# Tuning an antibody Fv against a bacterial DNA repair methyltransferase

The most distinctive residue at this site is a loop arginine, which the starting antibody held between two heavy-chain loops. It belongs to the target, a bacterial methylated-DNA--[protein]-cysteine S-methyltransferase.

Target sequence: MLGCITFIKNVKKNSFAERVRDAVRQIPRGETRSYREVARAIGHPGAARAVGTVMKNNHDLSVPCHRVIRANGEIGGFNRGGSEAKKKLLKLESAI

Starting Fv: VH: QVQLQESGAELVRPGASVKLSCKASGYTDTDYDDNWVKQRPGQGLEWIGNIYNLYGTTNYNQKFKDKATLTVDKSSNTAYIQLSSPTSEDSAVYYCTRRYNGLDYWGQGTTLTVSA VL: DIQLTQSPALMSASPGEKVTMTCSASSSVDKMYWYQQKPRSSPKPWIYLTSKLASGVPARFSGSGSGTSYSLTISSMEAEDAATYYCQQRDLVPYTFGGGTKLELK

The predicted pose of the binder on its target:
Amino acid sequence: MLGCITFIKNVKKNSFAERVRDAVRQIPRGETRSYREVARAIGHPGAARAVGTVMKNNHDLSVPCHRVIRANGEIGGFNRGGSEAKKKLLKLESAI
Amino acid sequence: QVQLQESGAELVRPGASVKLSCKASGYTDTDYDDNWVKQRPGQGLEWIGNIYNLYGTTNYNQKFKDKATLTVDKSSNTAYIQLSSPTSEDSAVYYCTRRYNGLDYWGQGTTLTVSA
Amino acid sequence: DIQLTQSPALMSASPGEKVTMTCSASSSVDKMYWYQQKPRSSPKPWIYLTSKLASGVPARFSGSGSGTSYSLTISSMEAEDAATYYCQQRDLVPYTFGGGTKLELK
């Protein structure tokens, strides 16, 4: 009865970390968002530190973690070469 | 550099679905989003939604969620907005905009008139 | 949703006058964007990232602000500055616009 059974796809739960990564993927080249903005965008307005942890632990290259900065404009850390590498990427993108 | 050319003015009857287009020219990579903005005569600007080209991800203003459908055709570098079941309240100028490399590019606007 | 309230809705200024208009947000935003629109024309990007002038914008324009309070200033009014100015926030979907400030030449 193959045609009668709808295949139940394993629906990945939208974990907090995956929602953070998805929100960050939507930041276009040449723009930035703050950690607080990302937290607000995913419905967790008090979770800026947790957003930072997700970015720190992120190894998915499709997620432009360098585009997330502090609300005061300070660059912050970056797990791919530190704050100087992050600043260089942002300057190349005309984001700062 | 980037230029956005919107489709021509449309006159439609209520209920007749309509699809407006926005063709981009000039150099861009895939790391941008296209936004649509509504302006009724003598009124301000309303953000309808956007579509992020790289992933096809859409965000809608809740006001327009059941009215507007945003799509892109990467091969023709054209963004579309489809308006379902138009009413006189949908008569407006519709702008497409593209955010790329820190800059905003605006089309010339498409006037939609929904006859009573 | 973040509401943007522009004040005043309508103002006029003589050539040479300093013009200041405001955009107030219902909750804190990190940046503000401004557009100039003249009749029968599309809006034109005017100020981005709160204070940076778009290409071709005269140096008499400036933008400032933070948190919930932002402003656009013209140091010396010119006739060509008569237009409607809109603010926009892009912190939170929907990316709302203010209601506009119409600036007329007195």
């Amino acid at each position: 009865m193959l045609g009668c059974i709808t295949f139940i796809k394993n629906v990945k739960k939208n974990s907090f970390a995956e929602r953070v990564r998805d929100a960050v993927r939507q930041i276009p080249r040449g723009e930035t968002r703050s950690y607080r903005e990302v937290a607000r965008a995913i419905g967790h307005p008090g979770a800026a530190r947790a957003v930072g942890t997700v970015m720190k632990n992120n190894h998915d290259l499709s997620v432009p973690c360098h585009r997330v900065i502090r609300a005061n404009g300070e660059i912050g850390g970056f797990n791919r070469g530190g704050s100087e590498a992050k600043k260089k990427l942002l300057k190349l993108e005309s984001a700062i | 550099q980037v230029q956005l050319q919107e489709s021509g003015a449309e006159l439609v009857r209520p209920g007749a679905s309509v699809k407006l287009s926005c063709k981009a020219s000039g150099y861009t990579d895939t790391d941008y989003d296209d936004n649509w903005v509504k302006q009724r005569p003598g009124q301000g600007l309303e953000w309808i939604g956007n579509i992020y080209n790289l992933y096809g991800t859409t965000n809608y203003n809740q006001k327009f969620k059941d009215k507007a459908t945003l799509t892109v055709d990467k091969s023709s570098n054209t963004a579309y907005i489809q308006l379902s079941s138009p009413t006189s309240e949908d008569s407006a100028v519709y702008y497409c905009t593209r955010r790329y490399n820190g800059l905003d590019y605006w089309g010339q606007g498409t006037t939609l008139t929904v006859s009573a | 949703d973040i509401q943007l309230t522009q004040s005043p809705a309508l103002m006029s200024a003589s050539p040479g006058e300093k013009v200041t208009m405001t955009c107030s947000a219902s909750s804190s935003v990190d940046k503000m964007y401004w557009y100039q629109q003249k009749p029968r024309s599309s809006p034109k990007p005017w100020i981005y990232l709160t204070s940076k002038l778009a290409s071709g914008v005269p140096a008499r324009f400036s933008g400032s602000g933070s948190g919930t309070s932002y402003s656009l200033t013209i140091s010396s009014m010119e006739a060509e500055d008569a237009a409607t100015y809109y603010c926009q926030q892009r912190d939170l979907v929907p990316y709302t616009f203010g209601g506009g400030t119409k600036l007329e030449l007195k």

All structures and binding outcomes here were computed, and none has been checked by experiment. Numbering runs sequentially along each chain, not by an antibody scheme.

## Round 1: heavy-chain G102K and light-chain K52Y

Together, heavy-chain G102K and light-chain K52Y were expected to lower affinity. Gly102 had grazed target Arg29, Gly30 and Ser94, and Lys52 had brushed target Ile96. The variant had no reliable pose, and neither mutation could be blamed individually.

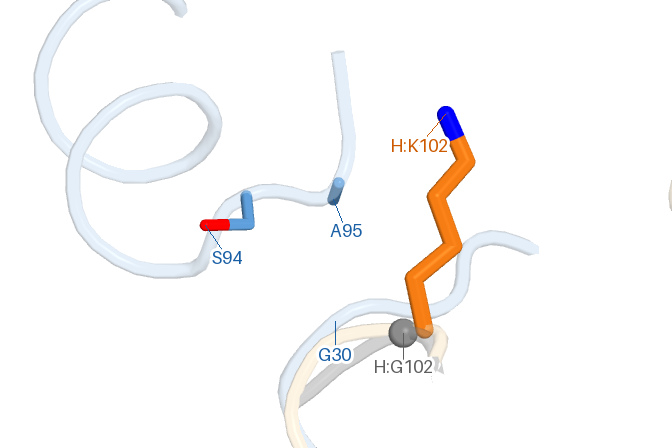
Heavy-chain G102K, with the old residue gray, the new one orange, and target Gly30, Ser94 and Ala95 blue. Here and below, any dashes link polar atoms that lie close in one sampled model; the text follows the consensus of the predictions, so the two can differ.

## Round 2: light-chain S28A

The complex bearing light-chain S28A was predicted to be about as tight as the running best, so serine stayed. Both residues hydrogen-bonded to target Arg40 through their backbone, which probably made the hydroxyl dispensable.

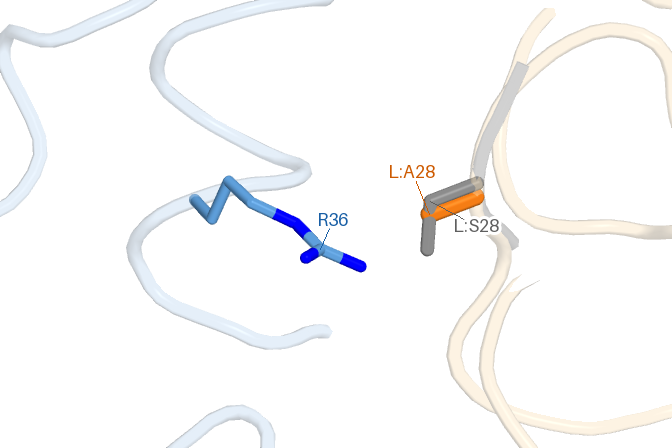
Light-chain S28A near target Arg36.

## Round 3: light-chain K31R

Next to the running best, the light-chain K31R variant was predicted to bind better, and it was carried forward. The CDR-L1 lysine had paired with target Glu37 but sat near the positive Arg33. Arginine instead hydrogen-bonded to target Thr32, perhaps helped by its longer reach. Elsewhere, light-chain Asp91 gained a salt bridge to target Arg40, and heavy-chain Asp31 a backbone hydrogen bond with target Arg29.

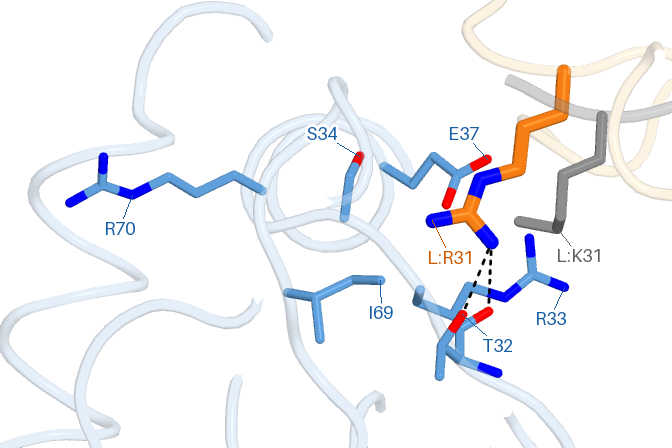
Light-chain K31R among target Thr32, Arg33, Ser34 and Glu37.

## Round 4: heavy-chain N101W and light-chain D30E

Combining heavy-chain N101W with light-chain D30E was expected to raise affinity, and both joined the running best. In CDR-H3, Trp101 kept the backbone hydrogen bond to target Arg29 and traded asparagine's other hydrogen bond for packing against Arg29 and Glu93. Glu30 retained aspartate's contacts with target Ser34, Arg36 and Glu37.

Heavy-chain Asp29 and Asp31 gained salt bridges to target Arg29, while several hydrogen bonds disappeared, including the one from light-chain Arg31 to target Thr32. This round alone could not divide the credit.

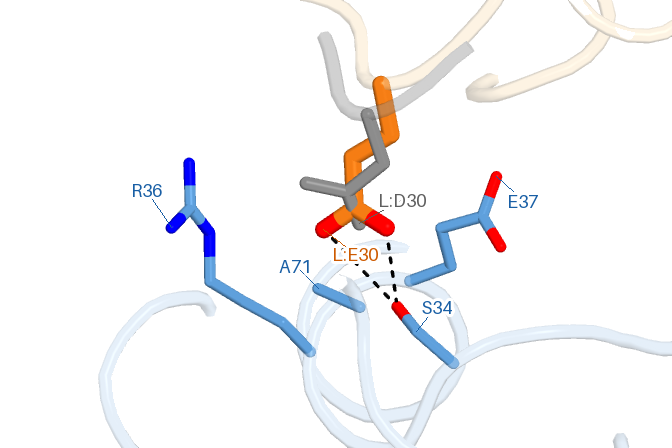
Light-chain D30E beside target Ser34, Arg36, Glu37 and Ala71.

## Round 5: heavy-chain D29Y

With heavy-chain D29Y, the complex was predicted to be far looser. The CDR-H1 aspartate had formed a salt bridge with target Arg29, which a neutral ring cannot replace. That loss may explain why no dependable pose emerged.

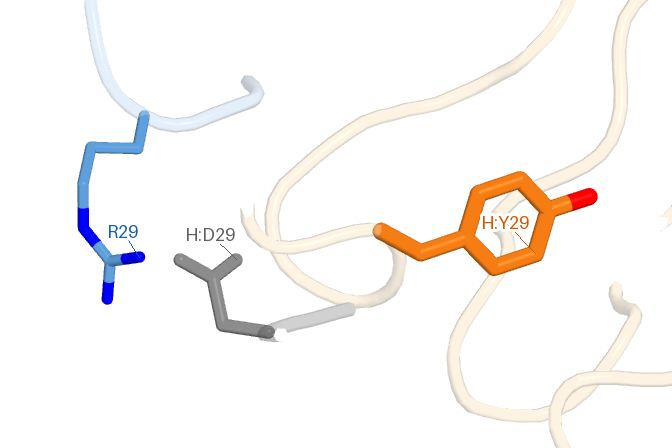
Heavy-chain D29Y laid onto the earlier pose, beside target Arg29.

## Round 6: heavy-chain R99E

The heavy-chain R99E variant was predicted to bind far worse than the running best. Arg99 in CDR-H3 had rested against target Pro28 and Glu31. Reversing its charge presumably set two acids against each other, and the variant could not be placed with confidence.

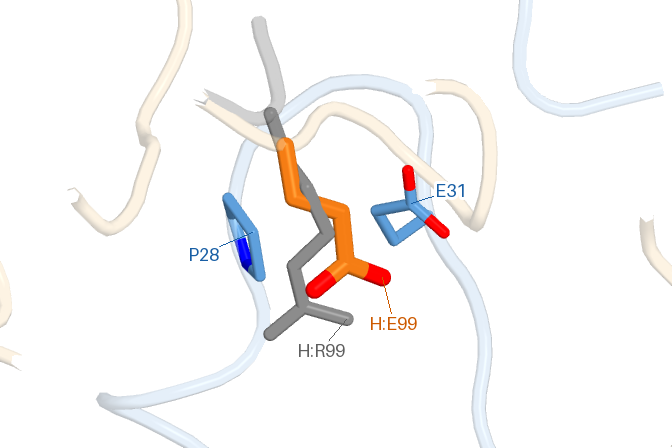
Heavy-chain R99E laid onto the earlier pose, near target Pro28 and Glu31.

## Round 7: light-chain D91L

Light-chain D91L was expected to lower affinity. Asp91 in CDR-L3 had sat close to the like charge of target Glu37. Leucine removed that repulsion and packed against target Arg33 and Glu37, so the contacts alone did not explain the decline. Possibly a greasy side chain was a poor match for such a charged patch.

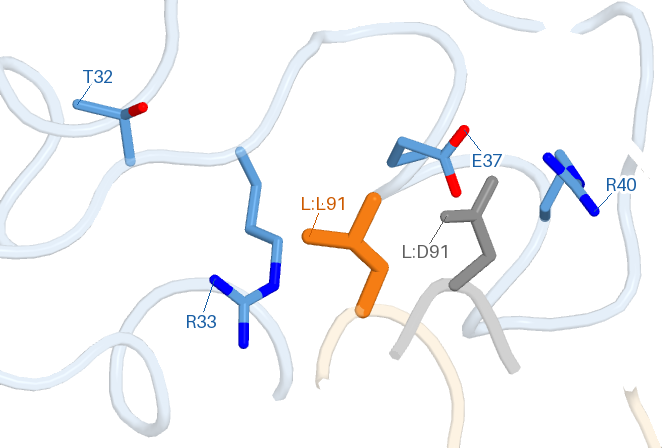
Light-chain D91L among target Thr32, Arg33, Glu37 and Arg40.

## Round 8: light-chain R31N

The complex bearing light-chain R31N was modelled as far looser. In the running best, Arg31 now formed a salt bridge with target Glu37. The shorter, neutral asparagine found no consistent partner and the pose changed, suggesting that arginine helped orient the light chain.

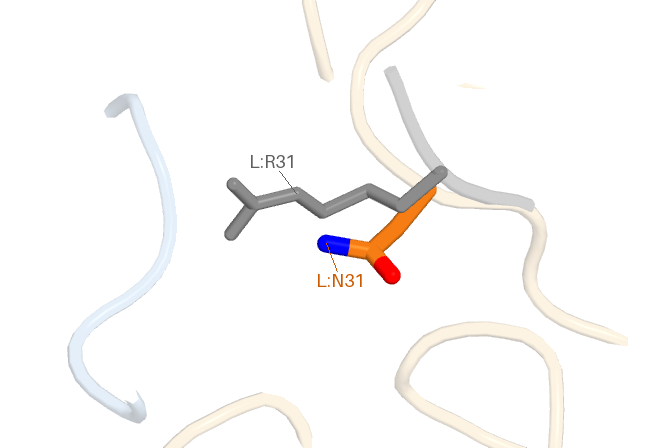
Light-chain R31N, with the old binder laid onto the new pose and no target residue close enough to draw.

## Round 9: light-chain E30R and R31H

Next to the running best, the variant with light-chain E30R and R31H was predicted to bind far worse. Glu30 and Arg31 had made complementary salt bridges with target Arg36 and Glu37. Arginine would likely repel the first partner, and a mostly neutral histidine would pair poorly with the second. No trustworthy pose was available to tell which mattered.

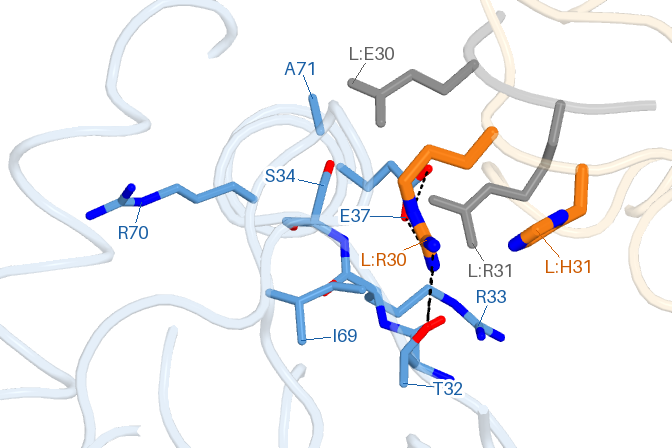
Light-chain E30R and R31H near target Thr32, Arg33, Ser34 and Glu37.

## Round 10: heavy-chain G102N

Heavy-chain G102N was expected to lower affinity sharply. Where glycine had only skimmed the surface, asparagine packed against target Gly30 and Ser94 and hydrogen-bonded to the Ser94 backbone. However, light-chain Arg90 lost its backbone hydrogen bond to target Arg33. CDR-H3 may need glycine's small size or backbone freedom more than extra contacts.

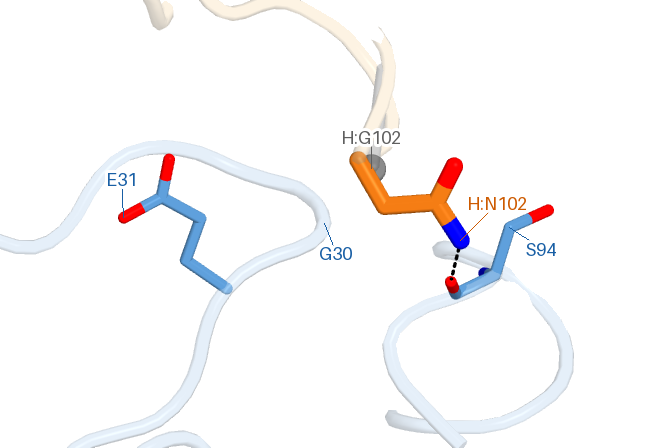
Heavy-chain G102N beside target Gly30, Glu31 and Ser94.

## Round 11: heavy-chain W101Y and light-chain D91Y

With heavy-chain W101Y and light-chain D91Y, the complex was predicted to be looser. Tyr101 preserved tryptophan's contacts with target Arg29 and Glu93. Tyr91 lay against target Glu37 and Arg40, while light-chain Ser27 and Ser28 lost their hydrogen bonds to that arginine. Disturbing Arg40 was a plausible cause, but either tyrosine could have contributed.

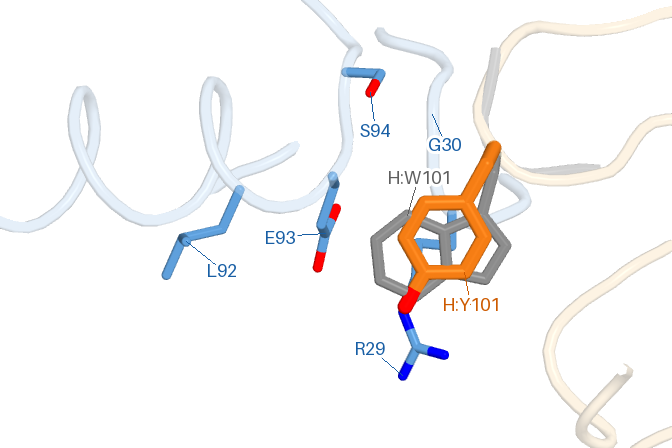
Heavy-chain W101Y near target Arg29, Leu92 and Glu93.

## Round 12: heavy-chain R99L

The heavy-chain R99L variant was computed to bind far worse. Leucine still touched target Pro28 and Glu31, but target Arg29 lost its salt bridge with heavy-chain Asp31 and its backbone hydrogen bond with heavy-chain Trp101. Together with R99E, this suggested that packing was not enough without a positive charge beside target Glu31.

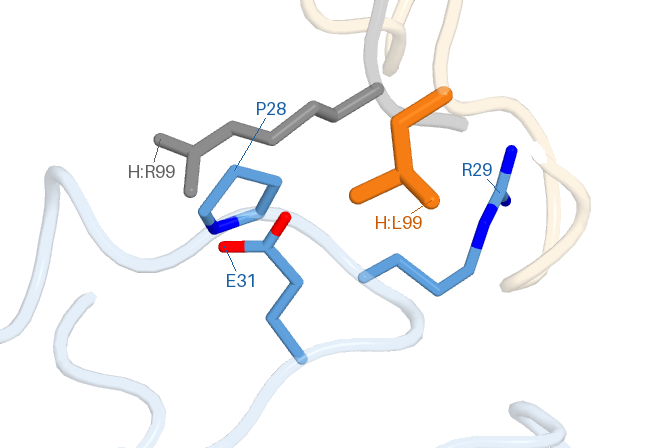
Heavy-chain R99L beside target Pro28, Arg29 and Glu31.

## Round 13: heavy-chain T57D and light-chain Y95F

Heavy-chain T57D with light-chain Y95F was expected to leave affinity roughly intact, and neither was kept. In CDR-H2, Asp57 leaned on target Gln26 as threonine had. In CDR-L3, Phe95 gave up only a glancing contact with target Arg33.

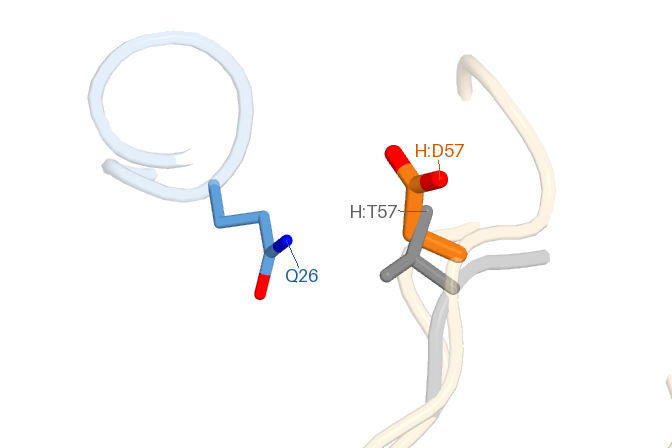
Heavy-chain T57D beside target Gln26.

## Round 14: heavy-chain Y52L

The complex bearing heavy-chain Y52L was predicted to be far looser. The CDR-H2 tyrosine had covered target Gln26 and Pro28, whereas leucine reached only Gln26. Heavy-chain Trp101 also lost its backbone hydrogen bond to target Arg29. Aromatic rings stack well on proline, so this one may have kept the target loop seated.

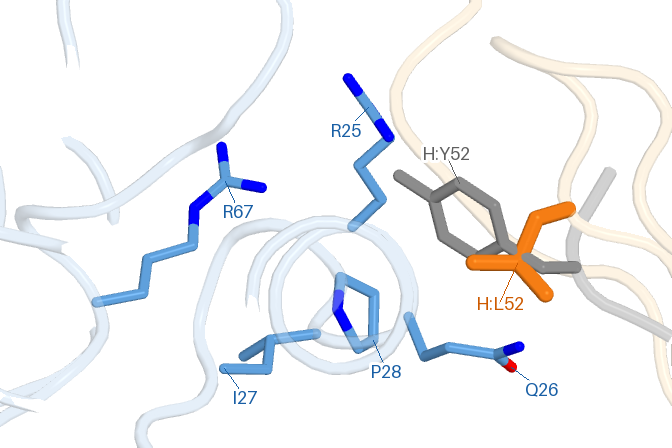
Heavy-chain Y52L near target Arg25, Gln26 and Pro28.

## Round 15: light-chain E30D

Next to the running best, the light-chain E30D variant was predicted to bind worse. This reversal isolated half of round 4 and showed that glutamate contributed. Both acids hydrogen-bonded to target Ser34, paired with Arg36 and packed against Glu37, so the contacts gave no clear reason. The extra methylene may allow a more relaxed geometry.

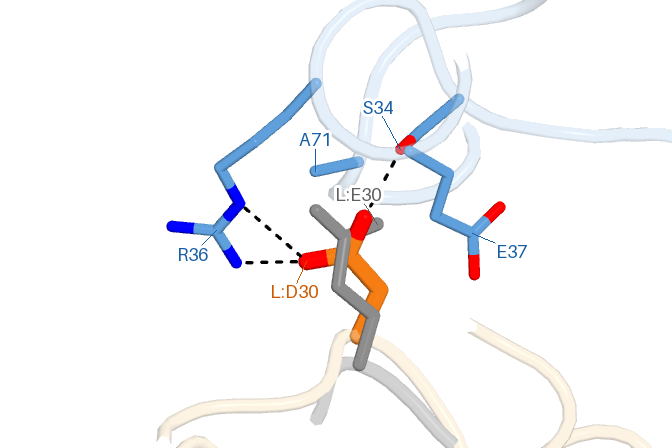
Light-chain E30D beside target Ser34, Arg36, Glu37 and Ala71.

## Round 16: light-chain D91E

Light-chain D91E was expected to raise affinity, and it entered the running best. Glutamate remained near the negative target Glu37, but now formed salt bridges with target Arg36 and Arg40 and packed against Glu37 and Arg40. Light-chain Glu30 also settled against target Arg36. Reaching both arginines probably outweighed the repulsion.

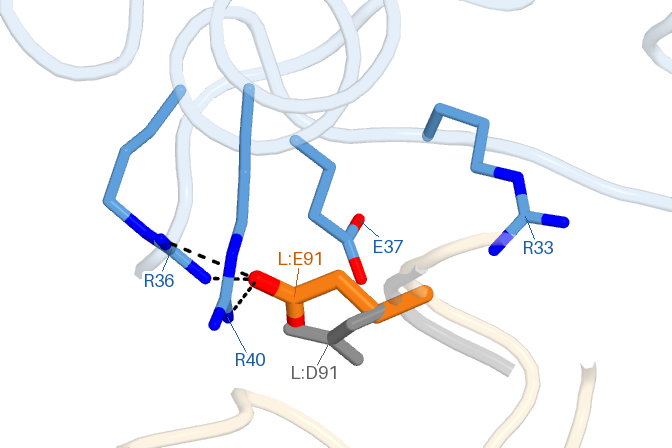
Light-chain D91E among target Arg33, Arg36, Glu37 and Arg40.

## Round 17: light-chain Y95I

With light-chain Y95I, the complex was modelled as looser. Tyrosine had only brushed target Arg33, and isoleucine made no lasting contact. Meanwhile, target Arg36 lost its salt bridge with light-chain Glu91 and its packing with light-chain Glu30. Since phenylalanine had been tolerated in round 13, a ring here may support the shape of CDR-L3.

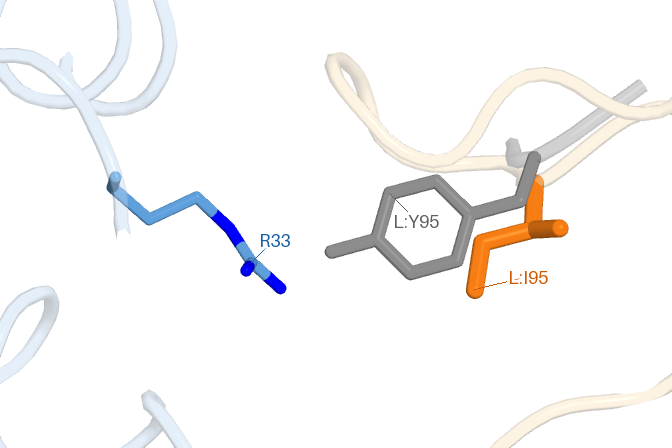
Light-chain Y95I near target Arg33.

## Round 18: light-chain R31E

The light-chain R31E variant was predicted to bind far worse than the running best. Arginine's salt bridge with target Glu37 presumably gave way to repulsion, and no convincing pose was found.

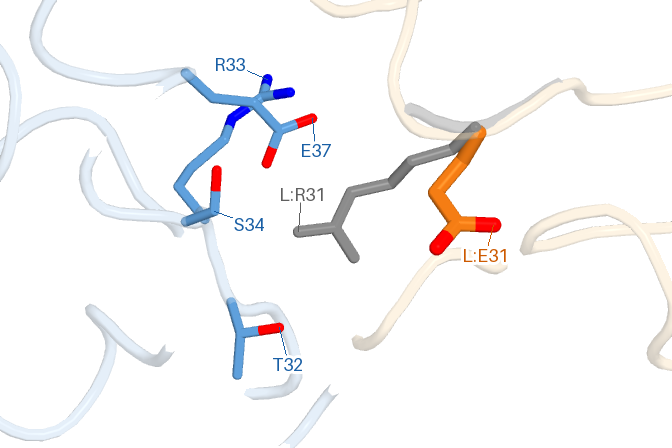
Light-chain R31E laid onto the earlier pose, near target Thr32, Arg33, Ser34 and Glu37.

## What this target wants from a binder

The overall best design came from round 16 and carried heavy-chain N101W with light-chain D30E, K31R and D91E. It was predicted to bind far better than the start, with moderate confidence in the modelled interface.

Final Fv: VH: QVQLQESGAELVRPGASVKLSCKASGYTDTDYDDNWVKQRPGQGLEWIGNIYNLYGTTNYNQKFKDKATLTVDKSSNTAYIQLSSPTSEDSAVYYCTRRYWGLDYWGQGTTLTVSA VL: DIQLTQSPALMSASPGEKVTMTCSASSSVERMYWYQQKPRSSPKPWIYLTSKLASGVPARFSGSGSGTSYSLTISSMEAEDAATYYCQQRELVPYTFGGGTKLELK

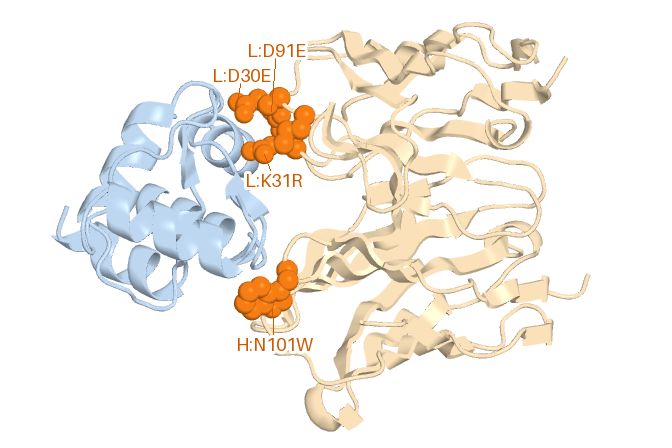
The final complex, with the target pale blue, the binder pale orange and side chains that differ from the start as orange spheres.

Around the target's Pro28 to Glu31 stretch, the predictions favor a heavy chain with acids at 29 and 31 for target Arg29, an aromatic ring at 52 over Pro28, and arginine at 99 beside Glu31. They also favor glycine at heavy-chain 102. Tryptophan at 101 fit well, although its own benefit was never isolated.

Along the target helix bearing Arg36, Glu37 and Arg40, they favor long, complementary charges on the light chain: glutamate at 30 and 91, and arginine at 31. An aromatic residue at light-chain 95 appears to help indirectly, while light-chain 28 and heavy-chain 57 tolerated the mutations tried.

The predictions argue against removing or reversing the paired charges, replacing the rings at heavy-chain 52 or light-chain 95 with aliphatic side chains, and adding bulk at heavy-chain 102, even when a mutation creates new contacts.